# Designing a minibinder against a gammaproteobacterial SH3 domain-containing protein

A protein surface that mixes greasy side chains, charged groups and backbone polar atoms poses a chemical problem: a binder must cover the nonpolar parts without leaving buried polar groups unpaired. The site on this SH3 domain-containing protein from Gammaproteobacteria offered such a mixture, spread over strands and loops.

Target sequence: MKLSLLKLEDKISTPMKILTVIKRHQSNYPHPISFKKGDILSVGRRDEEYEGWLRVTTKDGNEGWAPEQYINVRSRYGIAMENYCAKELDTYVGEQLLVLHELNEWVWVKNSNERCGWVPLKTTK

Starting 63-residue minibinder: DAAFEAKLEAIREAAKDYSNLGEALMKQDEENGGNMTDEEFDRFFDRLREAGLIPPSAEDLNR

Folding the sequences together gives this model.
Amino acid sequence: MKLSLLKLEDKISTPMKILTVIKRHQSNYPHPISFKKGDILSVGRRDEEYEGWLRVTTKDGNEGWAPEQYINVRSRYGIAMENYCAKELDTYVGEQLLVLHELNEWVWVKNSNERCGWVPLKTTK
Amino acid sequence: DAAFEAKLEAIREAAKDYSNLGEALMKQDEENGGNMTDEEFDRFFDRLREAGLIPPSAEDLNR
């Protein structure tokens, strides 16, 4: 089975899912990190509030949180296994969000303005 | 040891830019049986950092 078929299969298996915001979320990260598959990252501490989030430093020296599932961690360093952006989305109560991914108690969503970002799952239902 | 240094040089020659180094390392490790320890990876990455090819650690940024 080709790798491309496996990735297509994953995309098809994540049907349209809508969540409703029940608690406002506001991001405090004006310069979210991003990295590409194959980037070497410095890996630091784990987040204490949400399991599965690692503190990383990207090649431009910026720091941020990234899911451990996207990183092949080798002690103090890691290799990015996926493209990733840490951008968070500000929300309002009652807002409906299209879920694209769910990971480590957060969701990567798209809002009605076609903007994407991470939102804590606990702020939605 | 000489095997480590040869592996390091082979990876440097295989990689064209920073975004390729991680893939090159993993392919080289896989070709050699996938037995590289975390300690060996740390040693390799420390050499790359000293050469300026990967980001400084969080400790280096706080200097």
């Amino acid at each position: 089975m080709k790798l491309s078929l496996l990735k297509l299969e994953d995309k098809i298996s994540t049907p349209m899912k809508i969540l409703t915001v029940i608690k406002r979320h506001q991001s405090n990260y004006p310069h979210p990190i991003s990295f590409k598959k194959g980037d070497i990252l410095s890996v630091g501490r784990r987040d204490e509030e949400y399991e599965g989030w690692l503190r990383v430093t990207t090649k431009d020296g910026n720091e941020g949180w990234a899911p451990e599932q996207y990183i092949n961690v080798r002690s103090r360093y890691g290799i990015a296994m996926e493209n990733y952006c840490a951008k968070e989305l500000d929300t309002y109560v009652g807002e409906q969000l299209l879920v694209l991914h769910e990971l480590n108690e957060w969701v990567w969503v798209k809002n009605s303005n076609e903007r994407c970002g991470w939102v804590p799952l606990k702020t939605t239902k | 040891d000489a095997a480590f240094e040869a592996k390091l040089e082979a990876i440097r020659e295989a990689a064209k830019d920073y975004s390729n180094l991680g893939e090159a390392l993993m392919k080289q490790d896989e070709e050699n049986g996938g037995n590289m320890t975390d300690e060996e990876f740390d040693r390799f990455f420390d050499r790359l950092r000293e050469a300026g090819l990967i980001p400084p650690s969080a400790e280096d940024l706080n200097r």

All structures and statements about binding here came from computation, not from experiment. The starting design had no reliable placement on the target. Each candidate was built from the running best and compared with it, and mutations always refer to the binder.

## D42Y and I54F

With D42Y and I54F, predicted affinity was lower. Aromatic rings replaced an acid in helix 3 and an aliphatic residue in the following loop. Neither version had a dependable pose, so contacts could not explain the decline, and both mutations were dropped.

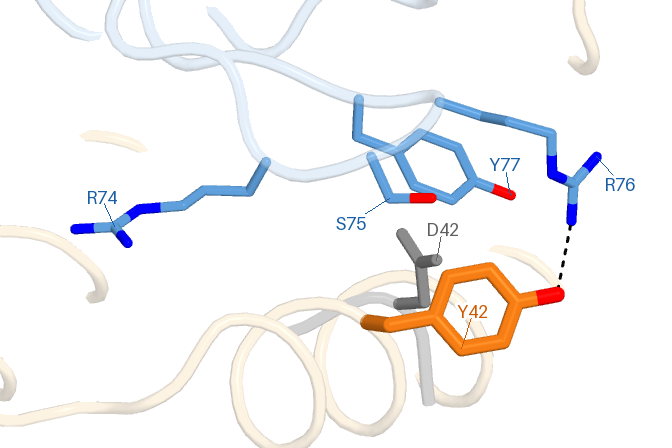
D42Y near target R74, S75, R76 and Y77, with the old side chain gray, the new one orange and target residues blue, as in all close-ups. Dashes in these pictures mark polar contacts in a single prediction; the discussion ignores those that don't recur across predictions.

## F45H

F45H, in helix 3, made a poorer predicted binder. Histidine is smaller and more polar than phenylalanine, so lost hydrophobicity may have mattered, but the binder's placement was uncertain with either ring. F45 stayed.

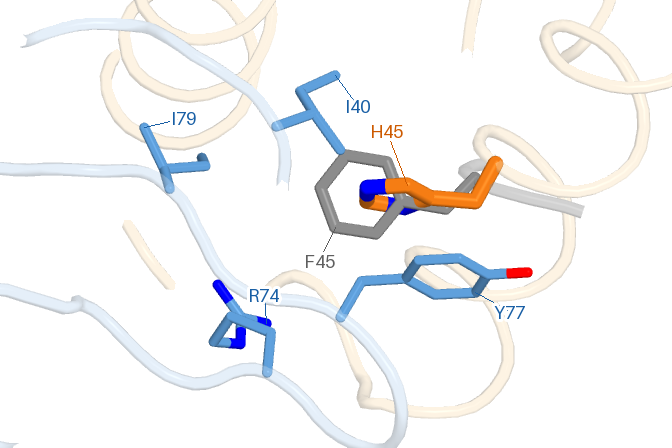
F45H with target I40, R74, Y77 and I79.

## F41N

F41N left computed binding about the same. Swapping this helix 3 ring for a small amide did not settle the pose, so the result said little about the position. The starting design remained the running best.

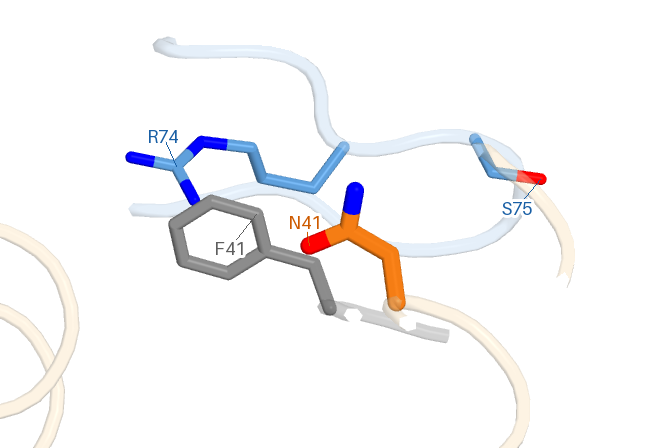
F41N beside target R74 and S75.

## R12L and M26L

The predicted effect of R12L with M26L was positive, and this candidate became the running best. A credible pose emerged, with L26 in helix 2 resting against target I79 and M81, a natural match for a nonpolar side chain. L12 in helix 1 had no consistent target contact. It could still have acted through the fold, so the two contributions could not be separated.

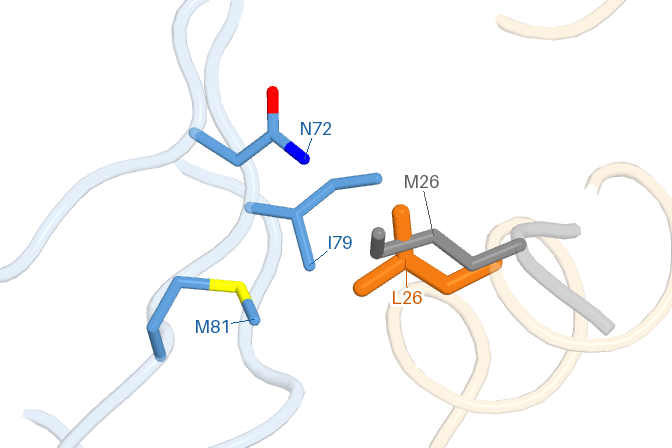
M26L with target N72, I79 and M81.

## D29P and F41E

Computed binding went down with D29P and F41E. D29 in helix 2 had grazed target R74, and F41 had lain against it; afterwards the pose was unreliable. Proline may have disrupted the helix, or glutamate may have been a poor substitute for the ring. Neither was kept.

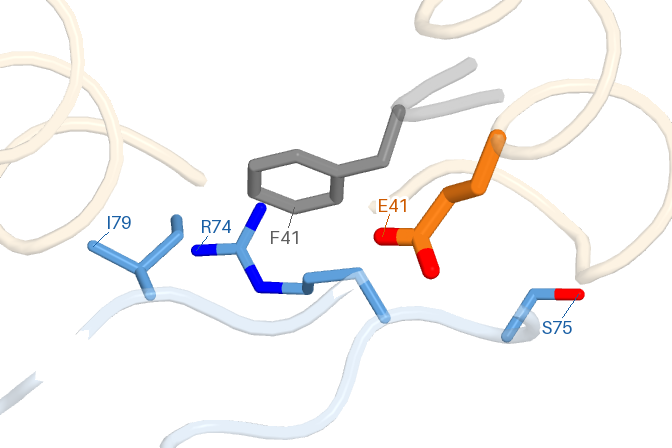
F41E near target R74, S75 and I79.

## F45L and S57Y

F45L and S57Y together gave a poorer predicted binder and were discarded. F45 had contacted target I40, R74, Y77 and I79, whereas the smaller leucine reached only I40 and Y77. In the loop, Y57 still touched target R76 and Y77 but lacked serine's backbone hydrogen bond to Y77. Binder D46 also lost its salt bridge to target R76, and binder E59 its packing there. The interface thus thinned around both mutations.

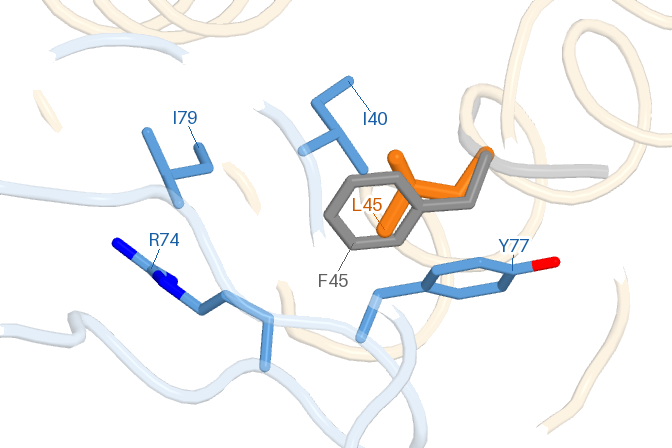
F45L among target I40, R74, Y77 and I79.

## S19G and A51L

Predicted affinity was essentially unchanged by S19G and A51L. Neither position, in helices 2 and 3 respectively, engaged the target consistently before or after. Binder N20 gained contact with target G38, while binder E59 lost a salt bridge to target R76, changes that may have offset each other. The running best stood.

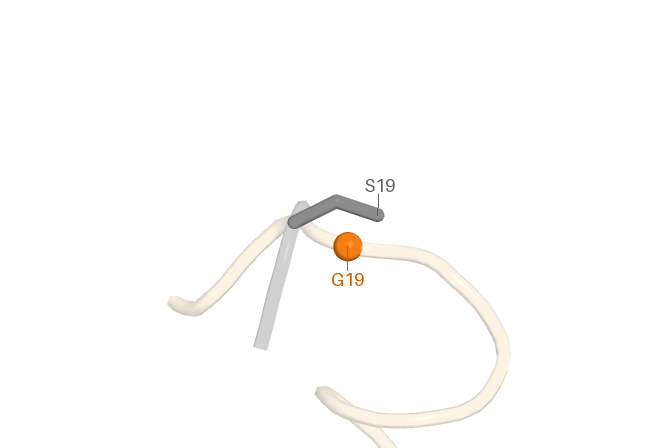
S19G, with no target residue close enough to be drawn.

## F41L and A58I

The pair F41L and A58I was expected to hurt and was not retained. F41 had covered part of target R74, and loop residue A58 had brushed target S42. With leucine and isoleucine in their places, the binder could no longer be positioned reliably. Losing the flat ring or crowding the loop might each have been responsible.

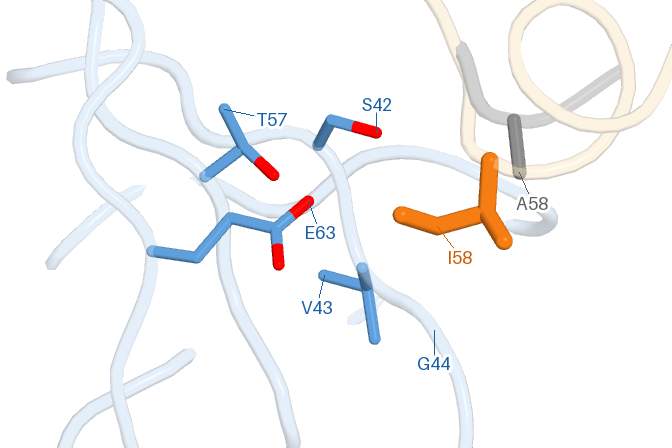
A58I near target S42, V43, G44, T57 and E63.

## L48I

L48I alone lowered predicted affinity, so leucine stayed. Its light touch on target I40 disappeared, as did binder F45's packing on target R74 and the backbone hydrogen bonds from binder P55 and S57 to target Y77. New links formed, a salt bridge from binder D29 to target R74 and hydrogen bonds from binder D46 and R49 to Y77, but apparently did not compensate. Isoleucine branches close to the backbone and may have shifted the seating of helix 3.

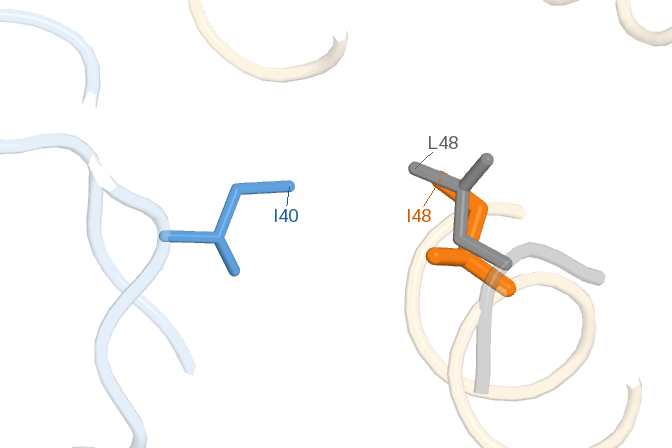
L48I beside target I40.

## F45L and S57L

For F45L combined with S57L, the predicted effect was negative, and both were set aside. The ring's broad contact and serine's hold on target R76 and Y77 gave way to an uncertain pose. Both candidates carrying F45L had also altered S57, so leucine at 45 could not be blamed alone.

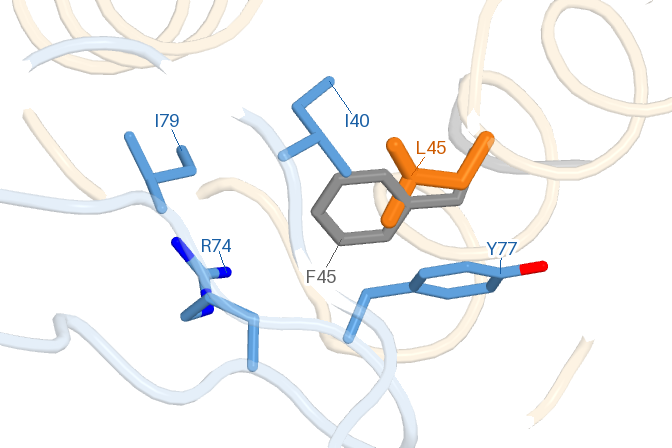
F45L shown with target I40, R74, Y77 and I79.

## N20S

N20S raised predicted affinity and was carried forward. N20 in helix 2 had skimmed target K37 and G38, while serine made no lasting contact. Nearby, however, binder Y18 now packed against target D39 and I40 and hydrogen-bonded to the I40 backbone. The smaller residue plausibly let this part of the helix settle against the strand, outweighing the loss of binder E59's salt bridge to target R76.

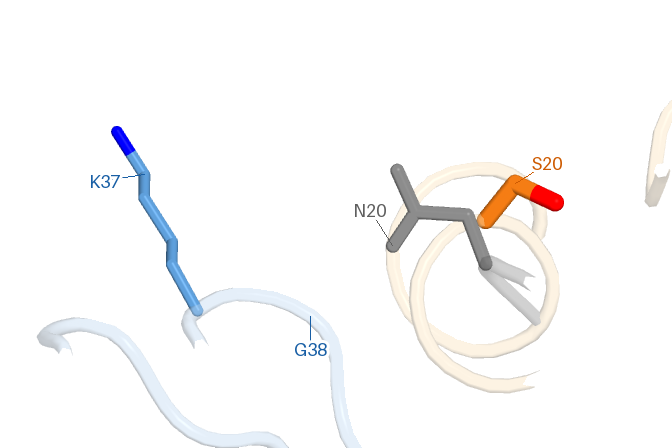
N20S next to target K37 and G38.

## F41D and N62K

F41D with N62K sent computed binding sharply down, and the pair was rejected. D41 kept contact with target R74 and added a salt bridge, but binder D38 lost both its packing and its salt bridge there. Binder S19 also came off target G38. The new acid may simply have displaced an existing partner while giving up the ring's surface. Position 62, near the binder's end, held no steady contact in either form.

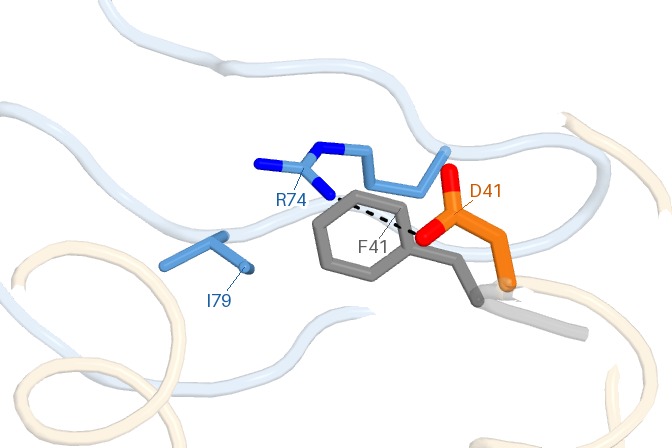
F41D with target R74 and I79.

## D29N and A58V

D29N and A58V made a better predicted binder, which became the running best. D29 had by then formed a salt bridge with target R74, and neutral N29 only grazed that residue. V58, like alanine, lightly touched target S42, V43 and G44. These contacts did not explain the gain, though they showed that this salt bridge was dispensable in the model.

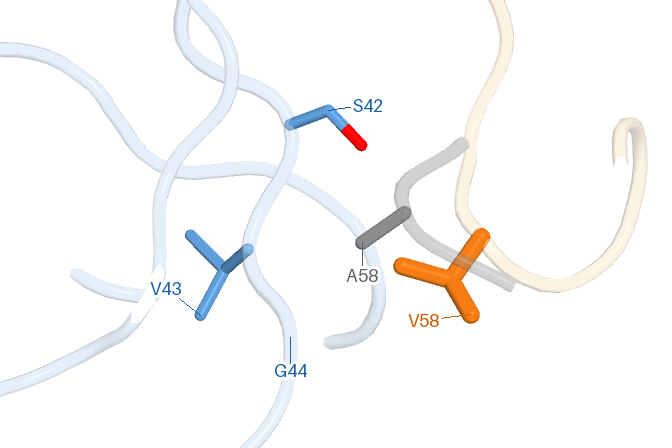
A58V near target S42, V43 and G44.

## V58A and D60E

Computed binding went up with V58A and D60E, and both were kept. Restored to alanine, position 58 exchanged light contact with target S42, V43 and G44 for a backbone hydrogen bond to S42. Further along the loop, D60 had brushed target Y77, while E60 had no stable contact. A small side chain may have eased the backbone's approach, but neither mutation was tested alone.

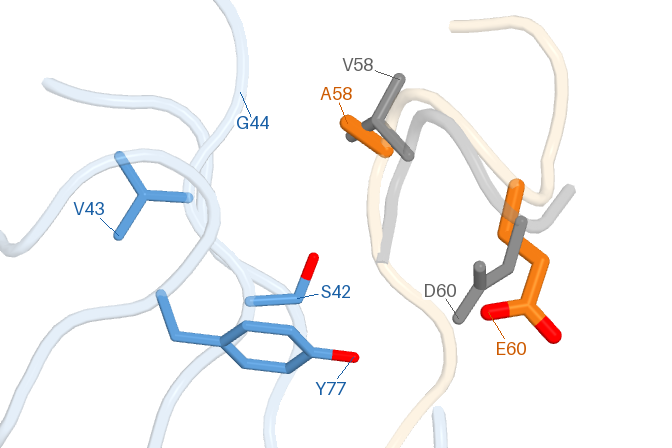
V58A and D60E with target S42, V43, G44 and Y77.

## P56Y and A58Y

P56Y and A58Y had a strongly negative predicted effect and were not adopted. Both loop positions kept their backbone hydrogen bonds to target S42, Y58 added packing on target G44, and binder L61 reached target T57. The contacts therefore did not account for the drop. Losing proline's rigidity or accommodating bulky rings may have carried a cost.

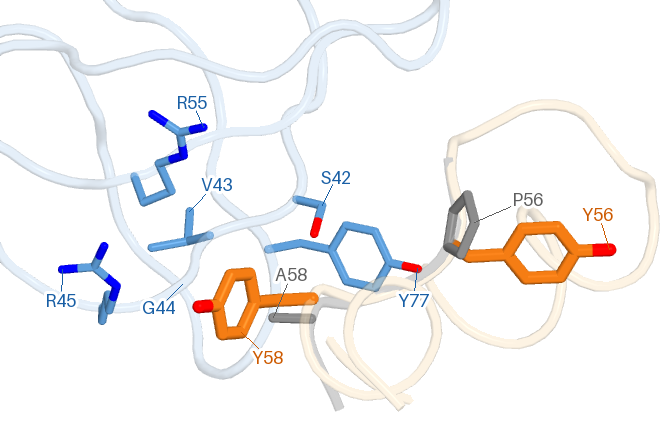
A58Y and P56Y near target S42, V43, G44, R45, R55 and Y77.

## S19Q and L48I

With S19Q and L48I, predicted affinity was far lower, and the running best was retained. S19 now sat against target G38 and hydrogen-bonded to target D39, while L48 lightly touched target I40. The mutant had no trustworthy pose. Glutamine may have been too long for that close approach, but L48I had already been unfavorable alone.

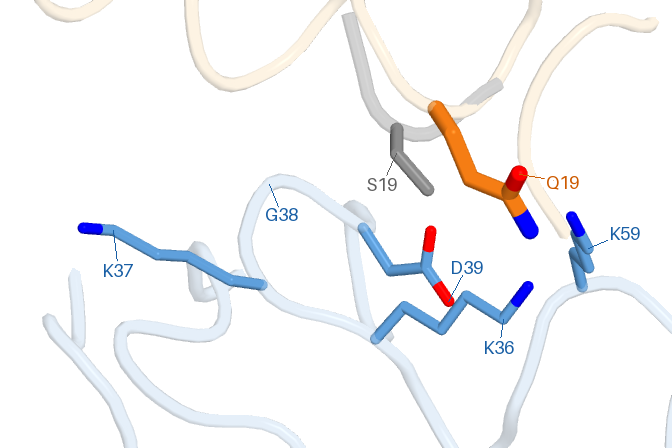
S19Q with target K36, K37, G38, D39 and K59.

## S19G and S57P

S19G plus S57P produced a poorer predicted binder, and neither was kept. Lacking a hydroxyl, G19 lost serine's contacts with target G38 and D39. Binder S20 picked up G38, but binder Y18 lost its hold on target D39 and I40. P57 still packed against target R76 and Y77 without the backbone hydrogen bond, consistent with proline's missing amide hydrogen. S19G had appeared in a neutral candidate before S19 engaged the target, so its effect may have depended on the surrounding design.

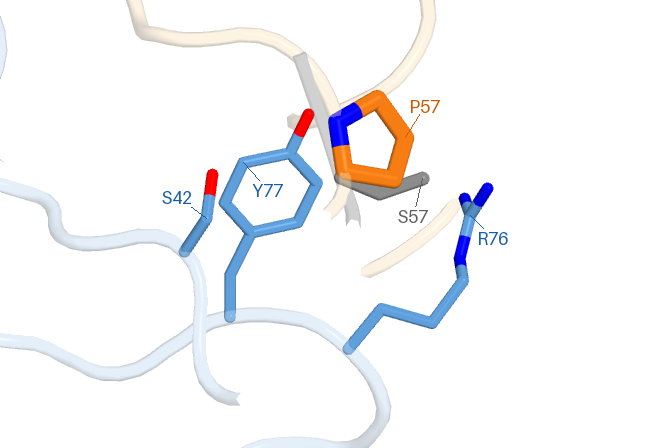
S57P beside target S42, R76 and Y77.

## The resulting design

The overall best was the candidate from V58A and D60E. It differed from the start by R12L, N20S, M26L, D29N and D60E, and was a far better predicted binder with a confidently modelled interface.

Final sequence: DAAFEAKLEAILEAAKDYSSLGEALLKQNEENGGNMTDEEFDRFFDRLREAGLIPPSAEELNR

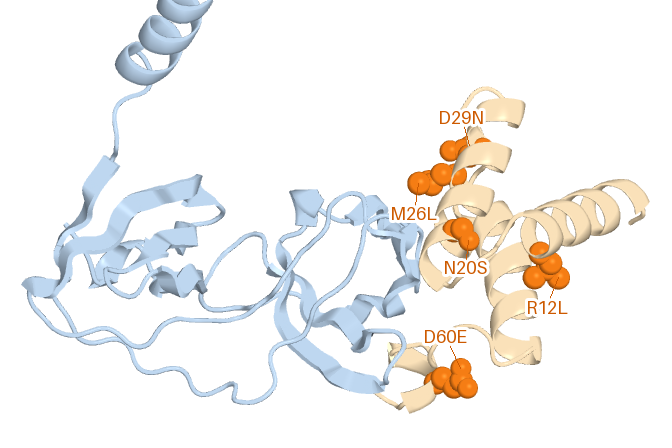
The final complex, with the target pale blue, the binder pale orange and side chains that differ from the start as orange spheres.

## What this target wants from a binder

The predictions favored nonpolar cover for the target's hydrophobic residues. Binder L25 and L26 covered target I79, with L26 extending to M81. Binder L21, F45 and I54 met target I40, and F45 and I54 also lay against target Y77. At target R74, the favored arrangement combined the rings of binder F41 and F45 with the charge of binder D38. The acids D42 and D46 on the binder paired with target R76, and D42 also hydrogen-bonded to target S75.

Close backbone approaches completed the modelled interface. Helix 2 met target G38 through I40, using aromatic Y18, the hydroxyl of S19 and the backbone of G22, with a small serine preferred to asparagine at 20. In the binder's loop, P55 and S57 made backbone hydrogen bonds to target Y77, and P56 and A58 to target S42.

The predictions argued against isoleucine at binder position 48 and histidine at 45. More tentatively, because the mutations came in pairs, they disfavored replacing F41, F45, S57 or an engaged S19 once a pose was established, and placing bulky rings at 56 and 58. Extra salt bridges or contacts did not by themselves raise predicted affinity; the favored designs preserved aromatic packing and backbone hydrogen bonding together.